# Nanobody side chains at the surface of a ferredoxin subunit

A tryptophan on a β-strand is the most distinctive residue of the site studied here, on the ferredoxin subunit of a non-heme iron oxygenase. The binder is a nanobody, and both chains are numbered sequentially, without an antibody scheme. All structures and effects on binding are computed, not measured.

Target sequence: MEGVMEYKRVARVTDLPPGQRLAVWISGVKVMLVNVDGNIFAVDEQCTHMRCSLLTGALRGTIISCPCHLAEFDLRDGKVLKGPATVALPTYKVKIEGDEILVEEKPPEIV

Starting nanobody: QVQLVESGGGSVQAGGSLRLSCAASGSISRIDEFGWYRQAPGKQRELVAAISYPGGTNYADFVKGRFTISRDNAKNTVYLQMNSLKPEDTAVYYCKAEVYDLGPPPTYSEYWGQGTQVTVSS

Here is the predicted structure of the unmutated complex.
Amino acid sequence: MEGVMEYKRVARVTDLPPGQRLAVWISGVKVMLVNVDGNIFAVDEQCTHMRCSLLTGALRGTIISCPCHLAEFDLRDGKVLKGPATVALPTYKVKIEGDEILVEEKPPEIV
Amino acid sequence: QVQLVESGGGSVQAGGSLRLSCAASGSISRIDEFGWYRQAPGKQRELVAAISYPGGTNYADFVKGRFTISRDNAKNTVYLQMNSLKPEDTAVYYCKAEVYDLGPPPTYSEYWGQGTQVTVSS
């Protein structure tokens, strides 16, 4: 059953106009939604270096900078573009259904 | 500037319920997240529950379904319904509000209430 994912309605498109960011809790994970020119990306809200919030980081195209130590990540795939972070930013698949933003639900890490 | 006023604290017997409220006022465009935190004597302040603007929630593990956080965005108010209270829930409960402004430069502000005492007797 290829391609089946659990998605959750997490916000409305009208809550996230182009250029805006919005944090939302999804199954115990704080996810940052970012609207870049009509494209909505979903990533972990916290930088992988020291867990600083990315919500106030500089945004340049699809590149987000962590405000604490200036690590840079590509929102499209979470790749680290500039340290000190060494771990990719977790990303989540997004669907738009009418005015609804749906994000894939990932289970909490099991240790 | 945002001011937070908590209410609804008090004393209750074990197994009882309390409903905390926290109203935000002042110059507010949008409160991006509300949270409830608690601090018992001799312990560090800990998260109880958080709720984002669209309504997504997060609960500390010790809540175990006993507490429910909710918000009324029109009133800029957050609530914590606390059921099945235990003596270990005795603490000062603090309301937190987070505001993000993406203007140049982007800013983050957090605001705290004064706290409200919850006391649960055996």

The tryptophan, target W25, initially meets binder E33, A50 and N58. Elsewhere, the binder's CDR1 and CDR2 loops reach target A11, D15 and L22, while CDR3 lies against target Q20, R21, L55 and T56. Swaps are always in the binder, and each variant is built on the current lead, the best design so far.

## 1. E33D

After E33D, the binder is predicted to lose affinity relative to the current lead. E33, in CDR1, hydrogen-bonds to target W25 and forms a salt bridge with target K30. Aspartate keeps the charge but is one methylene shorter, which may be too short in this setting. The variant has no reliable pose to confirm this.

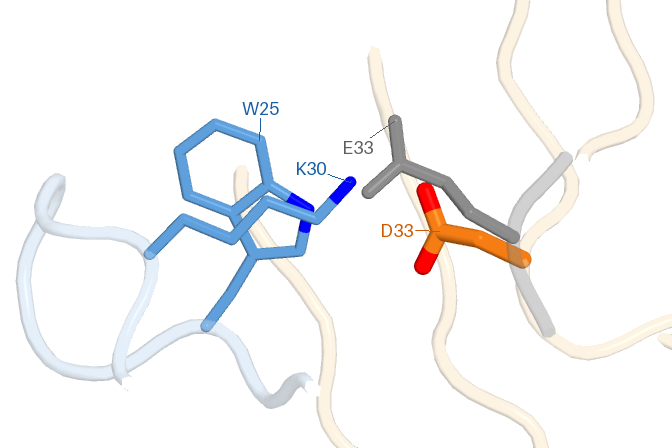
E33D beside target W25 and K30, with the old side chain in gray, the new one in orange and target residues in blue. In every panel, a dashed line is a polar contact in that particular model; the text follows the consensus of the predictions, so the two can differ.

## 2. R30Y

According to the model, R30Y probably impairs recognition of the target. The CDR1 arginine hydrogen-bonds to the backbone of D15, in a target helix. The variant cannot be placed with confidence, but a rigid, neutral tyrosine seems a poor substitute for a flexible, positive donor beside an acidic residue.

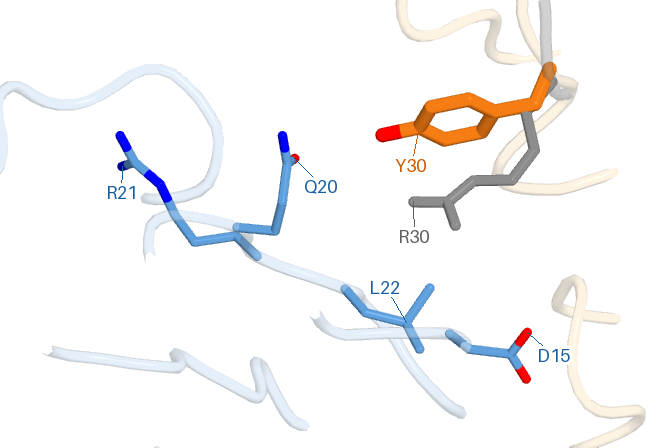
R30Y laid onto the earlier design's pose, with target D15, Q20, R21 and L22.

## 3. N58Q

The model indicates that N58Q weakens the interface. N58, in CDR2, rests against target W25. Glutamine carries the same amide on a longer, more flexible arm, which may settle less readily on the indole ring. Its own contacts remain unresolved.

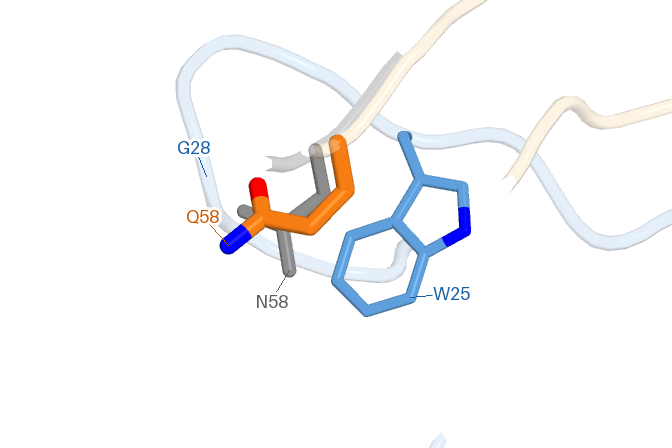
N58Q with target W25 and G28.

## 4. P54I

The binder carrying P54I is expected to bind less well than the current lead. P54, in CDR2, sits against the nonpolar A11 and L22 of the target. Isoleucine suits such neighbors chemically but lacks the ring that restrains the backbone. The loop's shape may therefore suffer, although no dependable pose emerges.

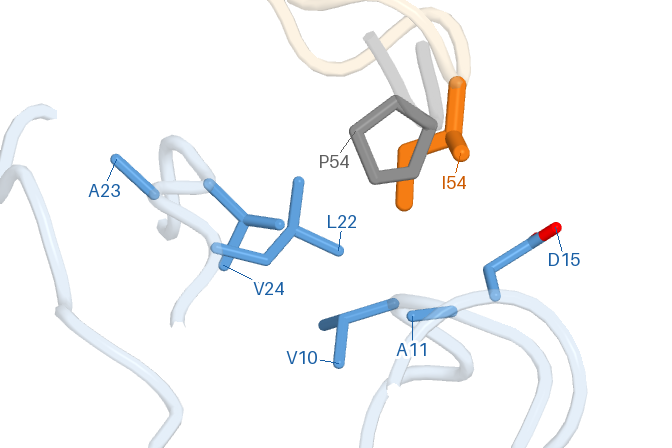
P54I with target V10, A11, D15, L22, A23 and V24.

## 5. P54W + N58L

After P54W + N58L, predicted affinity falls below that of the current lead. A bulky indole replaces the proline next to target A11 and L22, and an aliphatic side chain replaces the amide on target W25. The placement is uncertain, and either swap or both could be responsible.

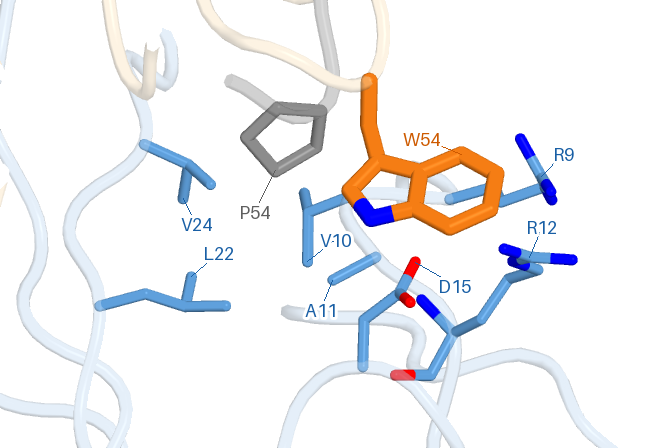
P54W with target R9, V10, A11, R12, D15, L22 and V24.

## 6. G56A + T107V

In the model, G56A + T107V probably makes target recognition poorer. Binder G56, in CDR2, only grazes target W25, and T107, in CDR3, is similarly marginal at target T56. Alanine limits the backbone conformations open to glycine, and valine removes a hydroxyl. Such faint contacts do not explain the result, and the variant yields no trustworthy pose.

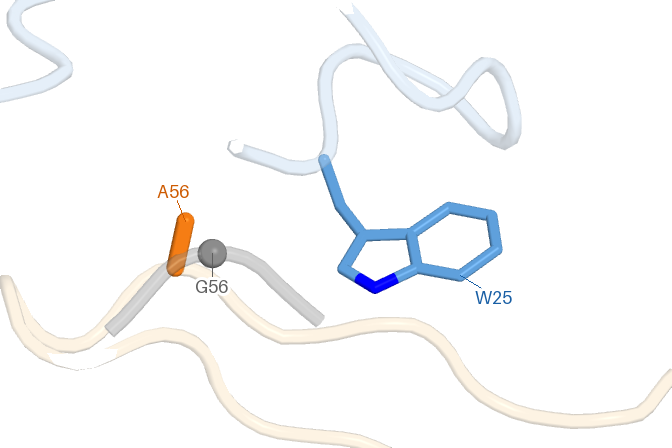
G56A with target W25.

## 7. D32Q + T107I

The model suggests that D32Q + T107I leaves the interface about as strong as before. D32, in CDR1, just brushes target L22, as T107 does target T56. Peripheral positions might tolerate a lost charge or added bulk, but the two effects could also cancel. The pose is uncertain, and the lead stays unchanged.

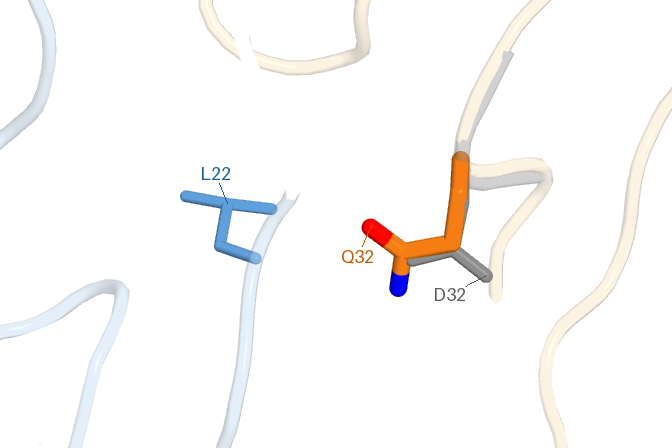
D32Q with target L22.

## 8. N58H

The binder carrying N58H is predicted to roughly match the current lead. Histidine lies against target W25, as asparagine does. Its flat ring may preserve a fit that the more flexible glutamine does not, but it reaches no new partner, and the swap is not kept.

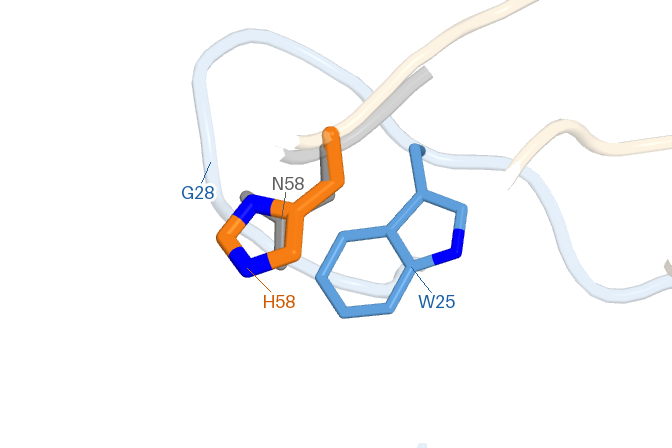
N58H with target W25 and G28.

## 9. P54V

After P54V, the binder is expected to lose affinity against the current lead. Valine is close to proline in size, so excess bulk beside target A11 and L22 is an unlikely explanation. No reliable pose is found, but this result and P54I together point to proline's ring shape or backbone restraint.

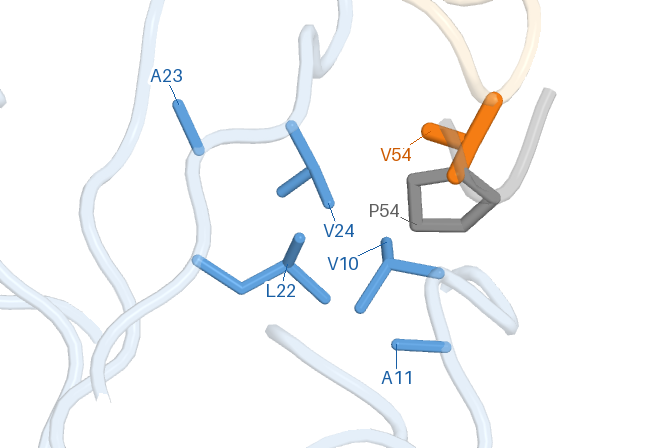
P54V with target V10, A11, L22, A23 and V24.

## 10. E33L

According to the model, E33L probably impairs recognition. Leucine can neither accept a hydrogen bond from target W25 nor pair with the charge of target K30. Although the variant's geometry is unresolved, a nonpolar side chain appears ill suited to a position facing these donors.

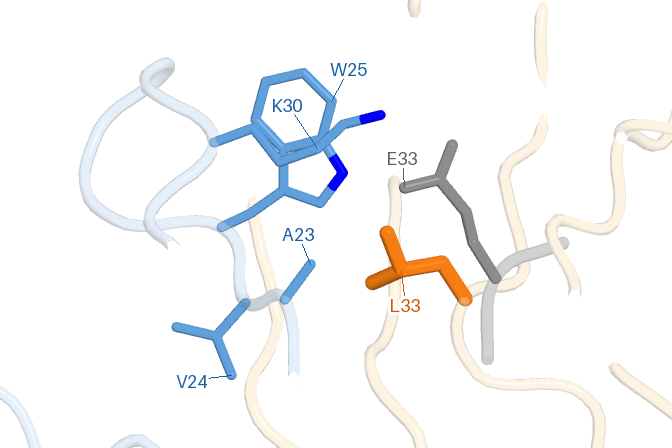
E33L with target A23, V24, W25 and K30.

## 11. N58Y + Y100N

The model indicates that N58Y + Y100N greatly strengthens the interface, and this variant becomes the current lead. Y58 keeps the contact with target W25 and extends to G28 in a neighboring target loop. In CDR3, Y100 gives up its packing against target L55, and the smaller N100 hydrogen-bonds to target Q20.

The surrounding contacts also change. Binder L102 loses its packing against target Q20 and R21, and P106 leaves target T56. Instead, the backbones of binder L102 and G103 hydrogen-bond to Q20, while binder D32 settles against target L22. CDR3 seems to reseat around polar contacts, but this variant cannot apportion credit between the swaps.

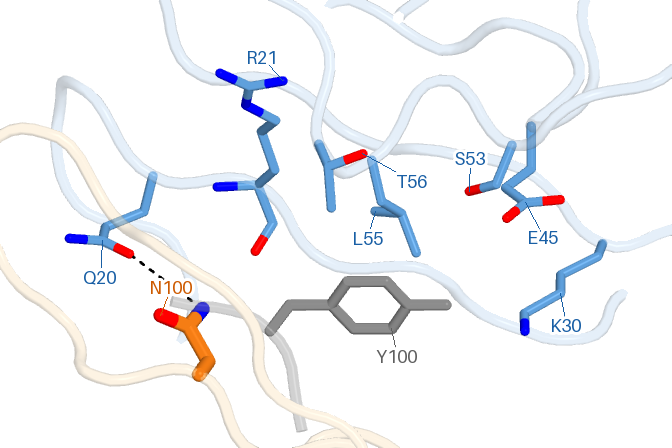
Y100N with target Q20, R21, K30, E45, S53, L55 and T56.

## 12. D32V

The binder carrying D32V is predicted to bind far less well than the current lead. D32 now lies against target L22, which might seem to invite a hydrophobic partner, so that contact does not explain the loss. With no dependable pose, one can only infer that valine's branching or lack of polarity is unsuitable. The earlier tolerance of D32Q, in a paired swap on a different lead, fits either reading.

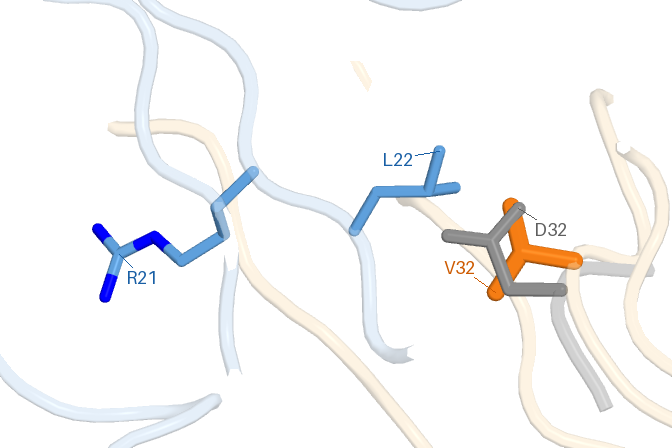
D32V with target R21 and L22.

## 13. Y58H + Y108H

After Y58H + Y108H, predicted affinity drops far below that of the current lead. H58 still meets target W25 but no longer reaches G28. Y108, in CDR3, hydrogen-bonds to the backbone of target R21 and lies against target L55 and T56, whereas the shorter H108 only skims T56.

The backbone bonds from binder L102 and G103 to target Q20 disappear, as does the packing of binder D32 on target L22. Binder L102 and P106 resume their starting contacts. The tyrosines' reach may help hold the newer arrangement, though their separate roles are not isolated.

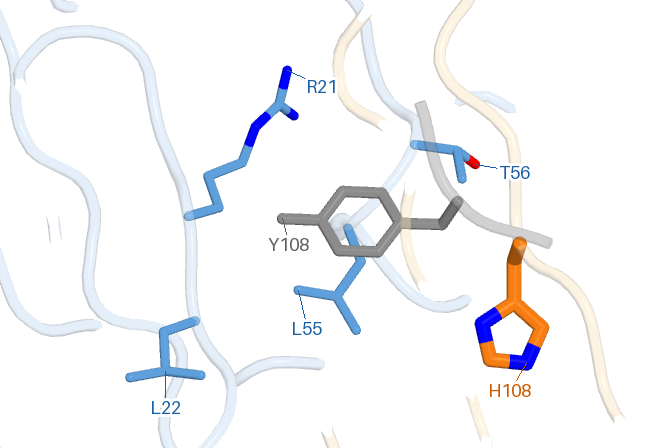
Y108H with target R21, L22, L55 and T56.

## 14. E33D

According to the model, E33D now probably enhances recognition, and the variant becomes the current lead. D33 retains the hydrogen bond to target W25 and gives up the salt bridge with target K30, which is therefore dispensable here.

The same swap is unfavorable in the starting design, and the two backgrounds differ only by N58Y + Y100N. The altered interface may let a shorter, less flexible carboxylate meet W25 comfortably, though the contacts alone do not account for the gain.

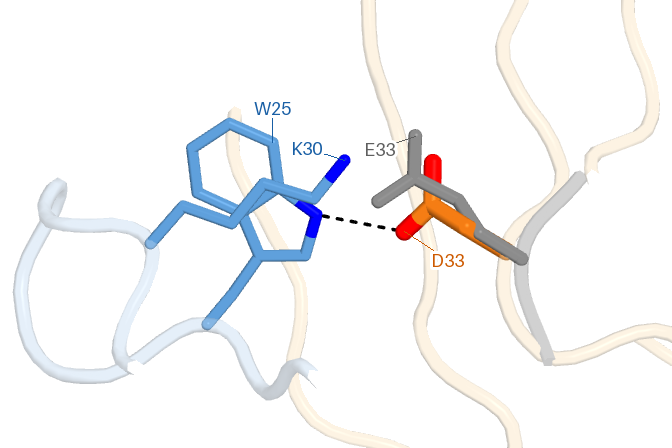
E33D with target W25 and K30.

## 15. N100Y

The model indicates that N100Y, which restores the original residue, greatly weakens the interface. In the current lead, N100 has only glancing contact with target Q20 and R21, so a lost direct bond is an unlikely cause. The variant has no reliable pose, but tyrosine may obstruct the reseated CDR3. Because Y58 is still present, this reversal shows that position 100 matters in its own right in this background.

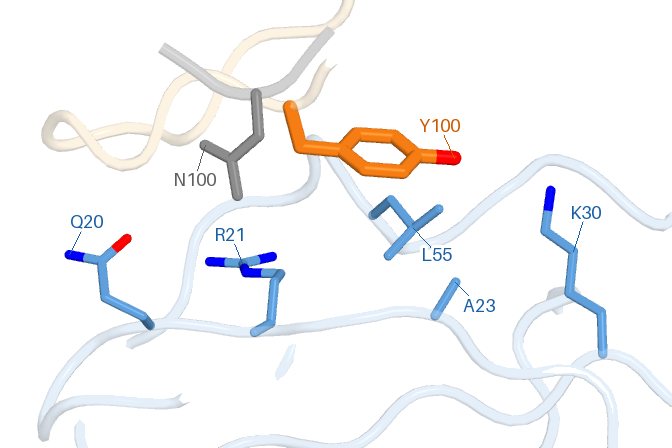
N100Y with target Q20, R21, A23, K30 and L55.

## 16. S52D

The binder carrying S52D is predicted to outperform the current lead and replaces it. S52, in CDR2, rests against target V24. Aspartate keeps that contact, extends the packing to target W25 and hydrogen-bonds to its backbone. The longer side chain probably brings an acceptor within reach of a backbone amide on the target strand.

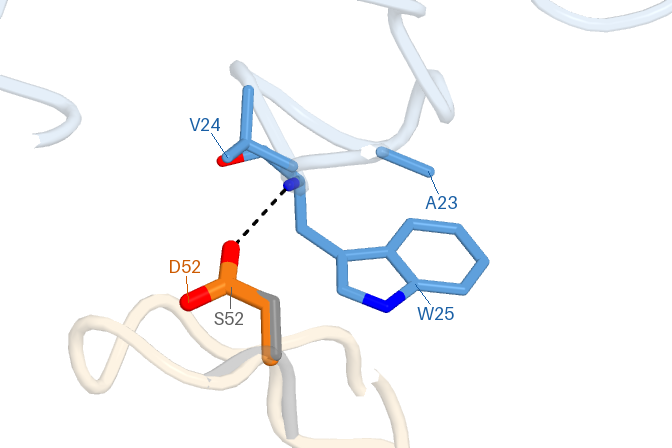
S52D with target A23, V24 and W25.

## The resulting design and what the target favors

The best design carries E33D + S52D + N58Y + Y100N. Its modelled interface is confident, and it is predicted to bind far better than the starting nanobody.

Final sequence: QVQLVESGGGSVQAGGSLRLSCAASGSISRIDDFGWYRQAPGKQRELVAAIDYPGGTYYADFVKGRFTISRDNAKNTVYLQMNSLKPEDTAVYYCKAEVNDLGPPPTYSEYWGQGTQVTVSS

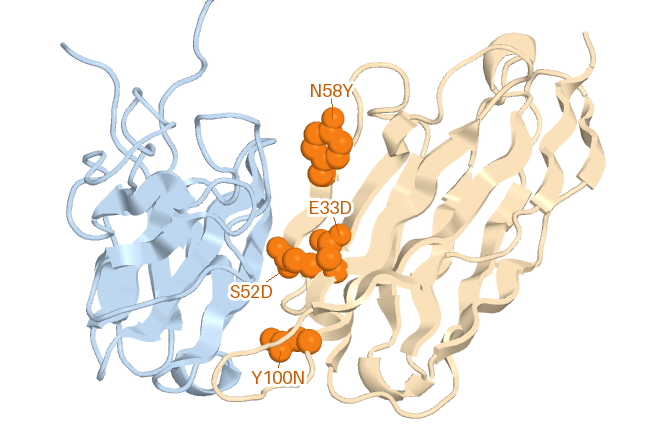
The whole final complex, with the target in pale blue, the binder in pale orange and side chains that differ from the start as orange spheres.

The predictions favor surrounding target W25 with both polar and packing partners. Binder D33 and D52 provide short acceptors for hydrogen bonds, while A50 and Y58 lie against the tryptophan, the tyrosine also reaching target G28. Nearby, proline is preferred at binder position 54, against target V10, A11, L22 and V24. Binder R30 and Y53 engage target D15, and D32 rests on target L22.

In CDR3, the predictions favor the small, polar N100, which accompanies hydrogen bonds from the L102 and G103 backbone to target Q20. Binder Y108 spans target R21, L55 and T56, and E98 supplies the salt bridge to target K30, although that glutamate is never varied.

The modelled results argue against replacing binder P54, placing hydrophobic residues at 32 or 33, using tyrosine at 30 or 100 or glutamine at 58, and shortening Y58 and Y108 together. These preferences can depend on context: aspartate at 33 is favored only once Y58 and N100 are in place.